Q: This site on thrombopoietin mixes exposed hydrophobic side chains with acidic and basic ones, almost all on helices. How can a minibinder cover such a surface without burying unpaired charges?

The target is: MALSRLLLLCMVASEVRDAETRPIDFVCDRESRRDMNTVAEMEAALADCDALKTLPSPIQLPCIKVHKASWERKLAQEKRGDIAASLGALYGSVRVVKTQSQPGCASALLERLERTVNNYLHIVTHLDIRGSGESPLLSCTPQSTQSLSTVLWTFSRLITGKLEWLMADLTHGCP

The starting binder is: GLSPTQKFFKFLSEQLDKHQEYFDAKFKEIQKKHGELSEYEQKKKLARWIYYFLLNNDEAYPEFIKLSKEFIEDQKELAKQ

This is the structural model for those sequences.
């Protein structure tokens, strides 16, 4: 028991040290991507937090509308740029709304959302995608909403849509 | 005082104690789903899952991030020697 426990502790610590290479594991490990996606938990927390039914100011929505065939023709660096821009805009908007929120369930949930978006942004920006390419403009005119439910739904769609499609493109180097 | 690495391992040990039943249940699920893997590889999958669990746990996250950064810096300092 003690030796097995120590081994597990060392393995978790190794995961922390390997975090700089986490984008490679993120690409190849679908189970890890599923475990990282906690939008459903945030939706449940929202249901228990009346203060967040209407946000104090609008949050800019990520661009999720895409024709799949058109998306598949983009270069990988263009897809990363589009996703990173969407995550960056969402991150910035959530940070602003968080500063306007009173302590309590509202502040806690917005902080969790900010943290989660930043974790995805970190991974996307550290993906090892090489080649010449342009920094793409956003694929849509951004819309805004004061509905955190809409923000969470749209964020989940970005993760399960564009992001998953990019991961599928990158899996060719996976064991 | 404790070094950054010692503080980090103490924190992880406290988290394993706190969530023991949940982590044990997850390990059994991994063993059932991945019965072809050695116990070592099954534990590696559990360790990866625990890492994401801590990243997404509201109570643990602030201290986990703080101690993780200090642990990484301590490891970098040791590598210079």
């Amino acid at each position: 028991m003690a030796l097995s426990r120590l081994l597990l502790l060392c393995m978790v610590a190794s995961e922390v040290r390997d975090a700089e290479t986490r984008p490679i594991d993120f690409v190849c490990d679908r189970e890890s991507r599923r475990d990282m996606n906690t939008v459903a938990e945030m939706e449940a927390a929202l249901a228990d937090c009346d203060a967040l039914k209407t946000l104090p100011s609008p949050i800019q929505l990520p661009c999720i509308k895409v024709h799949k065939a058109s998306w598949e023709r983009k270069l990988a660096q263009e897809k990363r740029g589009d996703i990173a821009a969407s995550l960056g805009a969402l991150y910035g908007s959530v940070r602003v709304v968080k500063t306007q929120s009173q302590p309590g369930c509202a502040s806690a949930l917005l902080e969790r959302l900010e943290r989660t978006v930043n974790n995805y942004l970190h991974i996307v920006t550290h993906l090892d995608i090489r080649g010449s390419g342009e920094s793409p403009l956003l694929s849509c005119t951004p819309q805004s909403t004061q509905s955190l439910s809409t923000v969470l739904w749209t964020f989940s769609r970005l993760i399960t849509g564009k992001l998953e499609w990019l991961m599928a493109d990158l899996t060719h180097g996976c064991p | 005082g404790l070094s950054p690495t010692q503080k980090f391992f103490k924190f992880l040990s406290e988290q394993l104690d706190k969530h023991q039943e949940y982590f044990d249940a997850k390990f059994k699920e991994i063993q059932k789903k991945h019965g072809e893997l050695s116990e070592y590889e099954q534990k590696k999958k559990l360790a990866r899952w625990i890492y994401y669990f801590l990243l997404n746990n509201d109570e643990a996250y602030p201290e986990f991030i703080k101690l993780s950064k200090e642990f990484i810096e301590d490891q970098k300092e040791l590598a210079k020697q």

A: Each step compares a mutated binder with the best design so far, the reference. All structures and outcomes are computed, not measured, so real binding may differ.

Q: Binder Leu12, in helix 1, rests against target Val12. Does p.Leu12Glu bring stronger binding than the starting design?

A: No, predicted binding weakens greatly, and no reliable pose emerges. Burying a carboxylate against nonpolar side chains is probably costly.

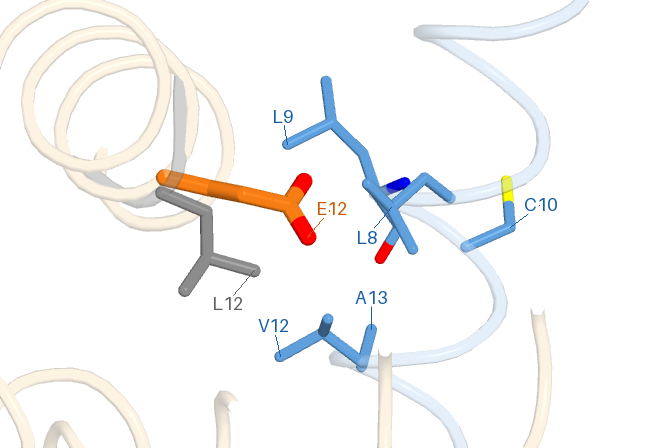
p.Leu12Glu laid onto the earlier pose, with the old side chain gray, the new one orange and target Leu8, Leu9, Cys10, Val12 and Ala13 blue. These views use one predicted model apiece and draw its polar contacts as dashes; the text goes by what most predictions agree on, which may be fewer bonds.

Q: Is p.Leu12Arg, replacing the same leucine, a gain, a loss or neutral?

A: A predicted loss, though less severe, and placement is again uncertain. Both charges fare badly, suggesting that this position needs a nonpolar side chain.

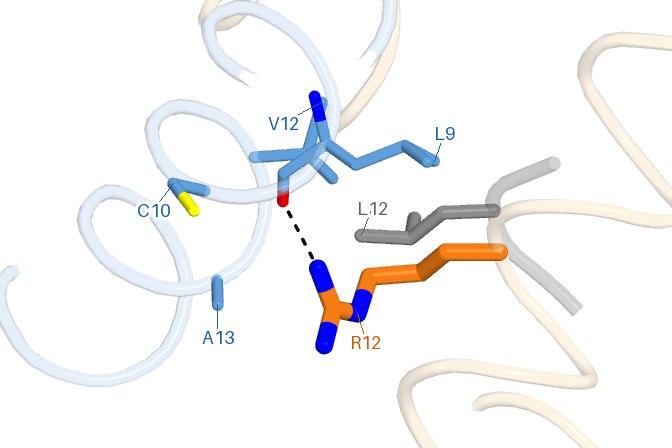
p.Leu12Arg with target Leu9, Cys10, Val12 and Ala13.

Q: Binder Tyr52 in helix 2 touches target Ser32 and Met36, while binder Phe71 in helix 3 meets target Ala13 and Arg17. What happens with p.Tyr52Thr plus p.Phe71Tyr?

A: Predicted binding increases greatly, making this the reference. Thr52 lies against target Asp35 and Met36, and Tyr71 keeps the phenylalanine's partners. Binder Lys33 and Lys45 gain salt bridges to target Glu31 and Asp29, respectively. The smaller threonine may let the helices settle closer, but neither mutation can be credited alone.

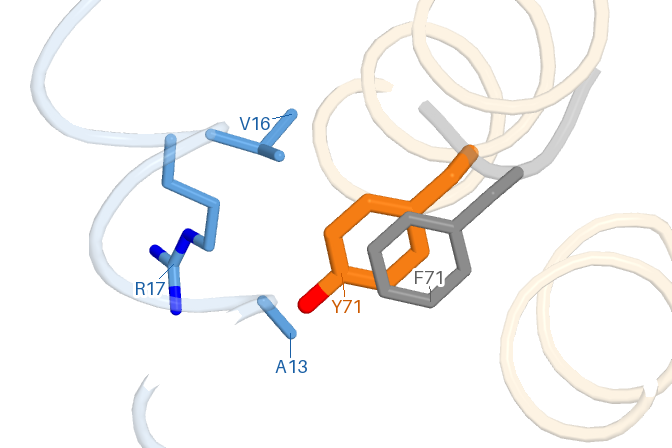
p.Phe71Tyr with target Ala13, Val16 and Arg17.

Q: Binder Tyr61, in helix 3, leans on target Arg115 and hydrogen-bonds to target Asn119. Could p.Tyr61Ala cost some grip?

A: Yes, the modelled grip loosens sharply. Ala61 has no lasting target contact, presumably because a methyl group lacks both the ring's reach and its hydroxyl.

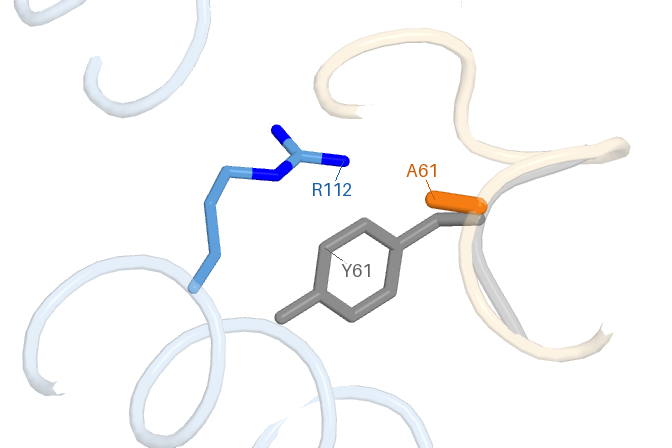
p.Tyr61Ala with target Arg112, the old binder laid onto the new pose.

Q: Binder Ile65, also in helix 3, has no consistent target partner. Does p.Ile65Lys bind more tightly or more loosely?

A: More tightly, by prediction, and it becomes the reference. Lys65 forms a salt bridge with target Glu20, which also gains a hydrogen bond from binder Tyr51. Pairing that acid plausibly explains the gain, although several packing contacts shift too.

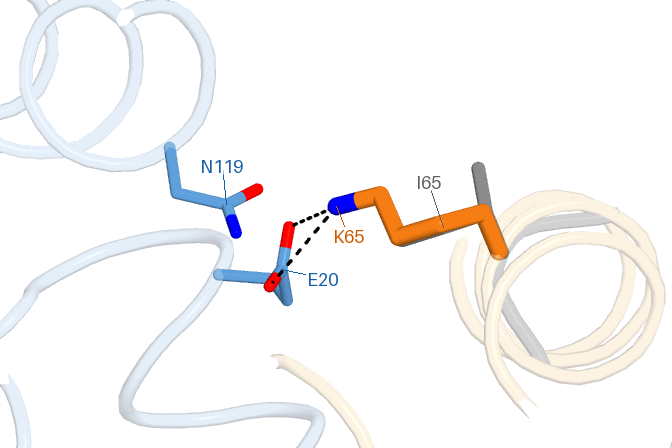
p.Ile65Lys with target Glu20 and Asn119.

Q: Binder Leu16, in helix 1, nestles against target Leu8 and Leu9. Does p.Leu16Val strengthen binding?

A: No, computed binding weakens greatly. Val16 touches target Arg5 instead. Valine is probably too short to reach the leucines, and its branching suits a helix less well.

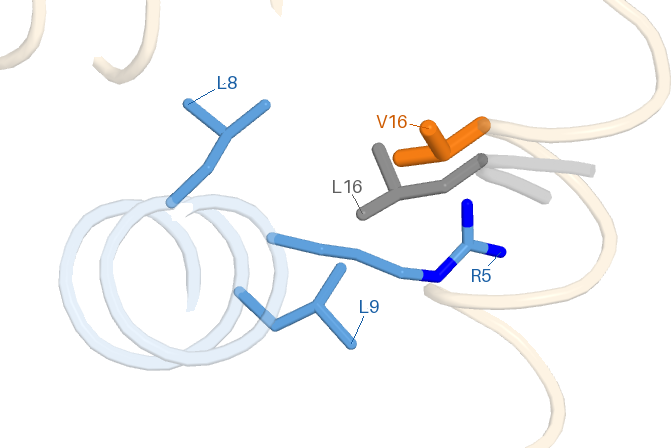
p.Leu16Val with target Arg5, Leu8 and Leu9.

Q: Binder Ala47, in helix 2, contacts target Met11 and Val12. How would you label p.Ala47Leu: gain, loss or neutral?

A: A predicted gain, carried into the reference. Leu47 keeps both partners and reaches target Glu15. It likely fills spare room, outweighing the contacts that binder Tyr40 and Lys43 lose with target Met11.

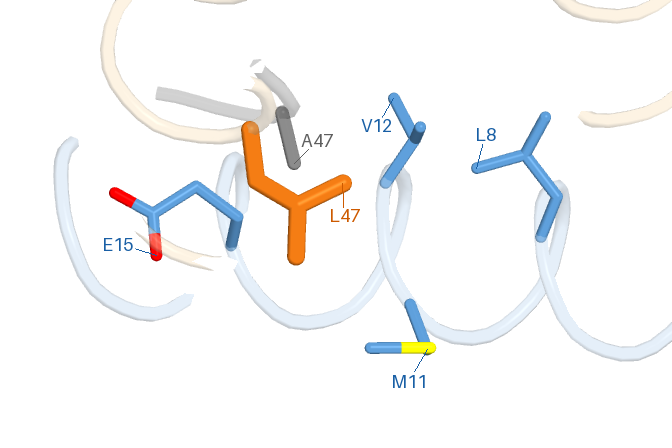
p.Ala47Leu with target Leu8, Met11, Val12 and Glu15.

Q: With Leu47 so placed, binder Tyr71 touches target Ala13. Suppose I introduce p.Leu47Gly and p.Tyr71Phe. What happens?

A: Predicted binding decreases steeply. Gly47 only grazes the target, while Phe71 holds target Ala13 and regains Arg17. Glycine probably leaves a gap and destabilizes the helix, though the two mutations are not separated.

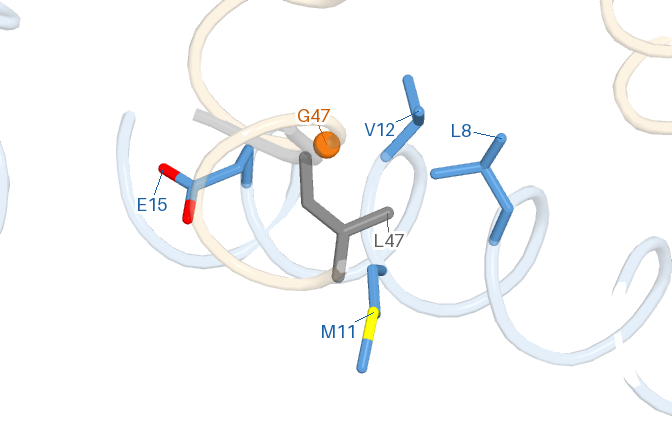
p.Leu47Gly with target Leu8, Met11, Val12 and Glu15.

Q: Binder Leu12 now meets target Val12 and Ala13, and binder Tyr61 engages target Arg115 and Asn119. Could p.Leu12Phe with p.Tyr61Gln loosen the grip?

A: Yes, the expected grip is far weaker, with no dependable pose. Phenylalanine may crowd a snug spot, or glutamine may lack the ring's packing surface. Either or both could be responsible.

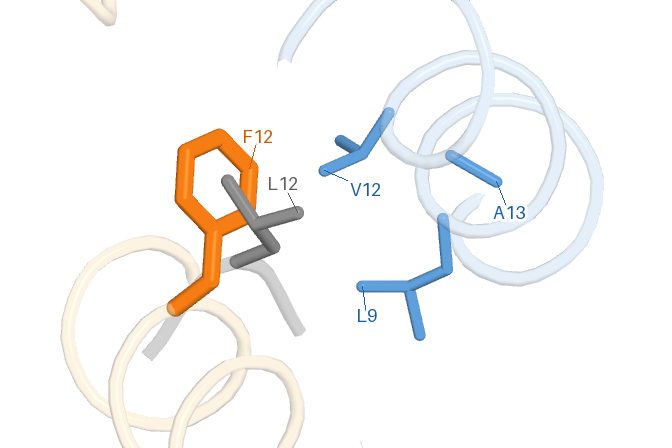
p.Leu12Phe with target Leu9, Val12 and Ala13.

Q: Binder Ile72, in helix 3, sits against target Arg17, Glu20 and Thr21. Is binding tighter or looser with p.Ile72Tyr?

A: Much looser in the prediction. The binder cannot be placed with confidence, so crowding by the larger ring is only a guess.

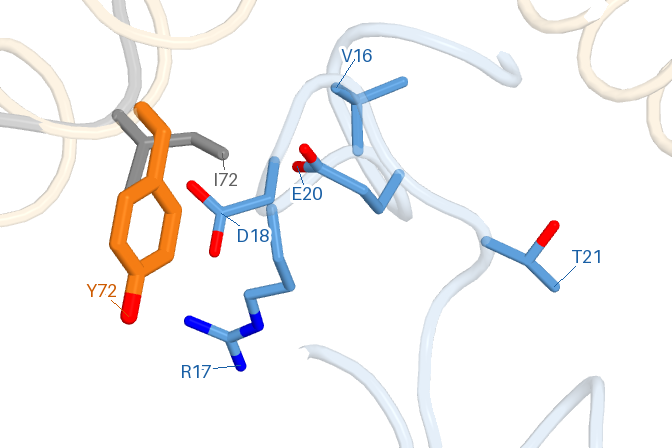
p.Ile72Tyr with target Val16, Arg17, Asp18, Glu20 and Thr21.

Q: Binder Pro62, early in helix 3, touches target Arg115. Does p.Pro62Tyr give stronger binding?

A: No, predicted binding roughly matches the reference, which stays. Tyr62 keeps that contact and adds packing and a hydrogen bond with target Glu111. That bond may merely replace one to water.

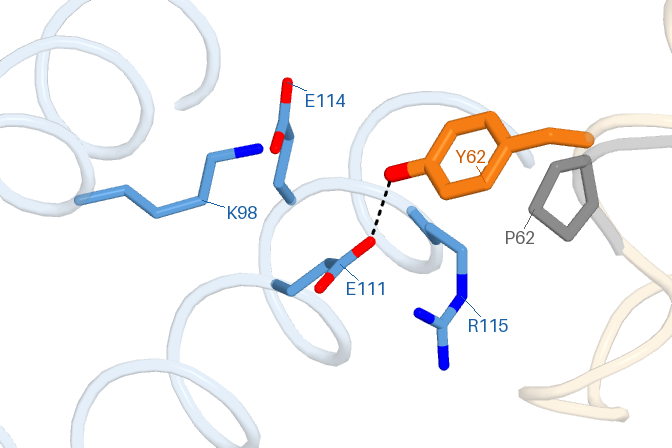
p.Pro62Tyr with target Lys98, Glu111, Glu114 and Arg115.

Q: Binder Asp24 in helix 1 has no regular target contact, and binder Ser68 in helix 3 just brushes target Val16. Is p.Asp24Ala with p.Ser68Thr a gain, a loss or neutral?

A: A large predicted loss. Ala24 remains without a steady partner, and Thr68 now presses against target Val16. The contacts do not explain the drop or say which mutation causes it.

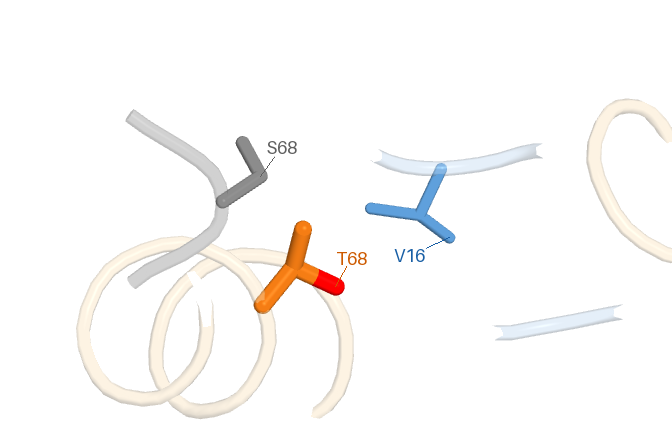
p.Ser68Thr with target Val16.

Q: Binder Tyr51, in helix 2, covers target Val16, Ala19 and Glu20, hydrogen-bonding to the glutamate. What happens if I make p.Tyr51His?

A: Computed binding falls sharply. His51 retains target Val16 and Ala19 but loses Glu20, probably because the shorter side chain cannot span both the nonpolar patch and the acid.

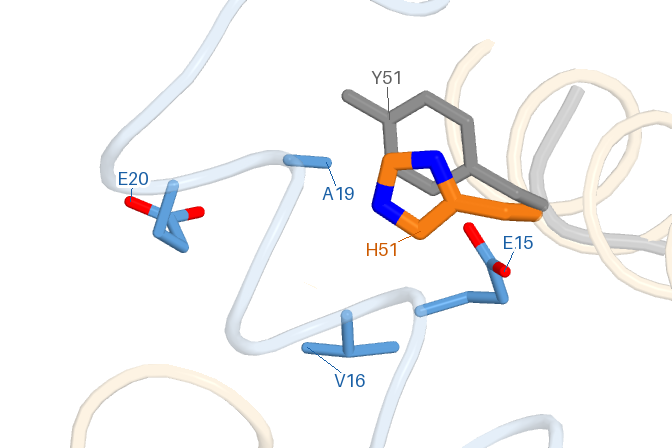
p.Tyr51His with target Glu15, Val16, Ala19 and Glu20.

Q: Back at binder Ser68, which skims target Val16, could p.Ser68Asp cost grip?

A: Yes, the predicted grip loosens greatly, leaving no trustworthy pose. A charge beside valine is likely unfavorable. Together with the threonine variant, this hints at room for only a small, uncharged residue.

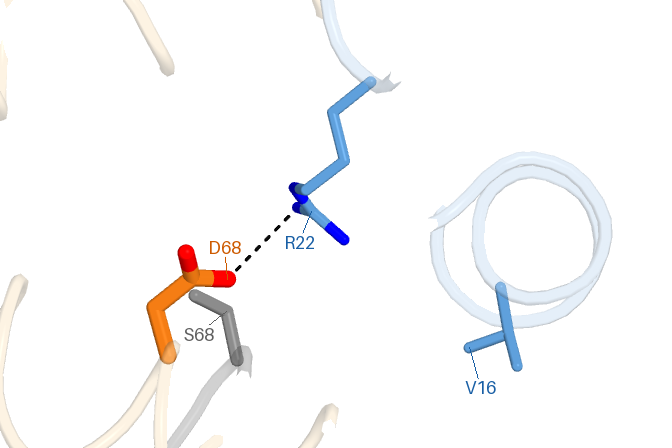
p.Ser68Asp with target Val16 and Arg22.

Q: Binder Ser13, in helix 1, hydrogen-bonds to target Arg5 and touches target Leu9, while binder Tyr51 still covers target Val16, Ala19 and Glu20. Does p.Ser13Ala with p.Tyr51Ala bind more tightly or more loosely?

A: Far more loosely, as modelled, and the pose is unresolved. Given the histidine result, losing the tyrosine is a plausible cause, though this pair cannot establish it.

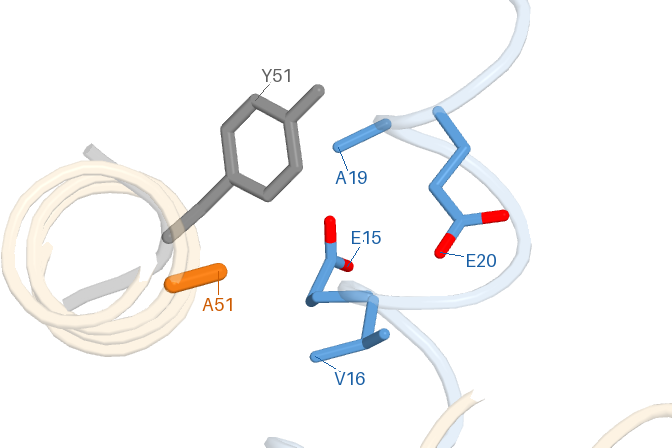
p.Tyr51Ala with target Glu15, Val16, Ala19 and Glu20.

Q: Binder His34, in a loop, lightly contacts target Glu31. Does p.His34Tyr, combined with the same p.Ser13Ala, strengthen binding?

A: No, predicted binding is about equal, so the reference stands. Ala13 keeps the backbone hydrogen bond to target Arg5 and the contact with target Leu9, while Tyr34 hydrogen-bonds to target Glu31. The serine hydroxyl seems dispensable, unless the new tyrosine compensates.

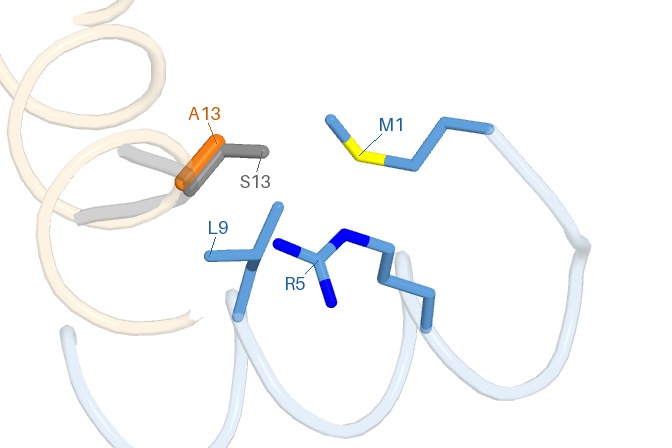
p.Ser13Ala with target Met1, Arg5 and Leu9.

Q: Which design is best overall?

A: The one carrying p.Ala47Leu, p.Tyr52Thr, p.Ile65Lys and p.Phe71Tyr. It is predicted to bind far better than the start, with a confidently modelled interface.

Its sequence is: GLSPTQKFFKFLSEQLDKHQEYFDAKFKEIQKKHGELSEYEQKKKLLRWIYTFLLNNDEAYPEFKKLSKEYIEDQKELAKQ

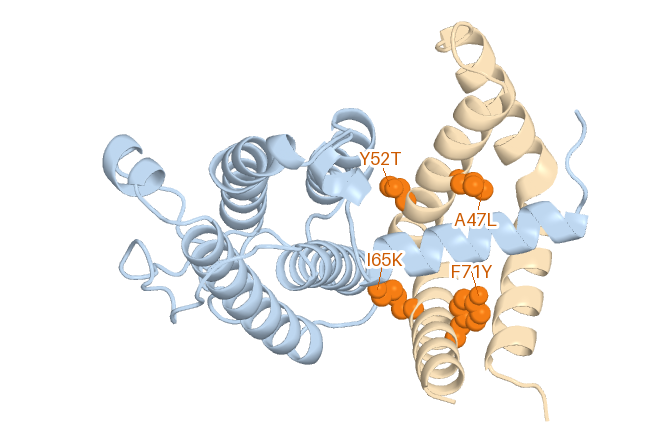
The final complex, with the target pale blue, the binder pale orange and side chains that differ from the start as orange spheres.

Q: What does this target want from a binder?

A: The predictions favor well-fitted nonpolar side chains along the target helix from Leu8 to Val16. Binder leucines 12, 16 and 47 supply them, alongside the untested Phe8, Phe9 and Phe64, with Ile72 farther along.

Around that core, they favor binder tyrosines at 51 and 61, which both pack and hydrogen-bond, lysine at 65 facing target Glu20, and the binder's Thr52 and Tyr71 taken together. Binder Asp17, Arg48 and Asp58 add salt bridges whose importance is untested.

They disfavor charge at binder positions 12 and 68, shorter side chains at 16, 51, 61 and probably 47, and a bulky ring at 72. Extra hydrogen bonds from positions 34 and 62 bring no evident predicted benefit.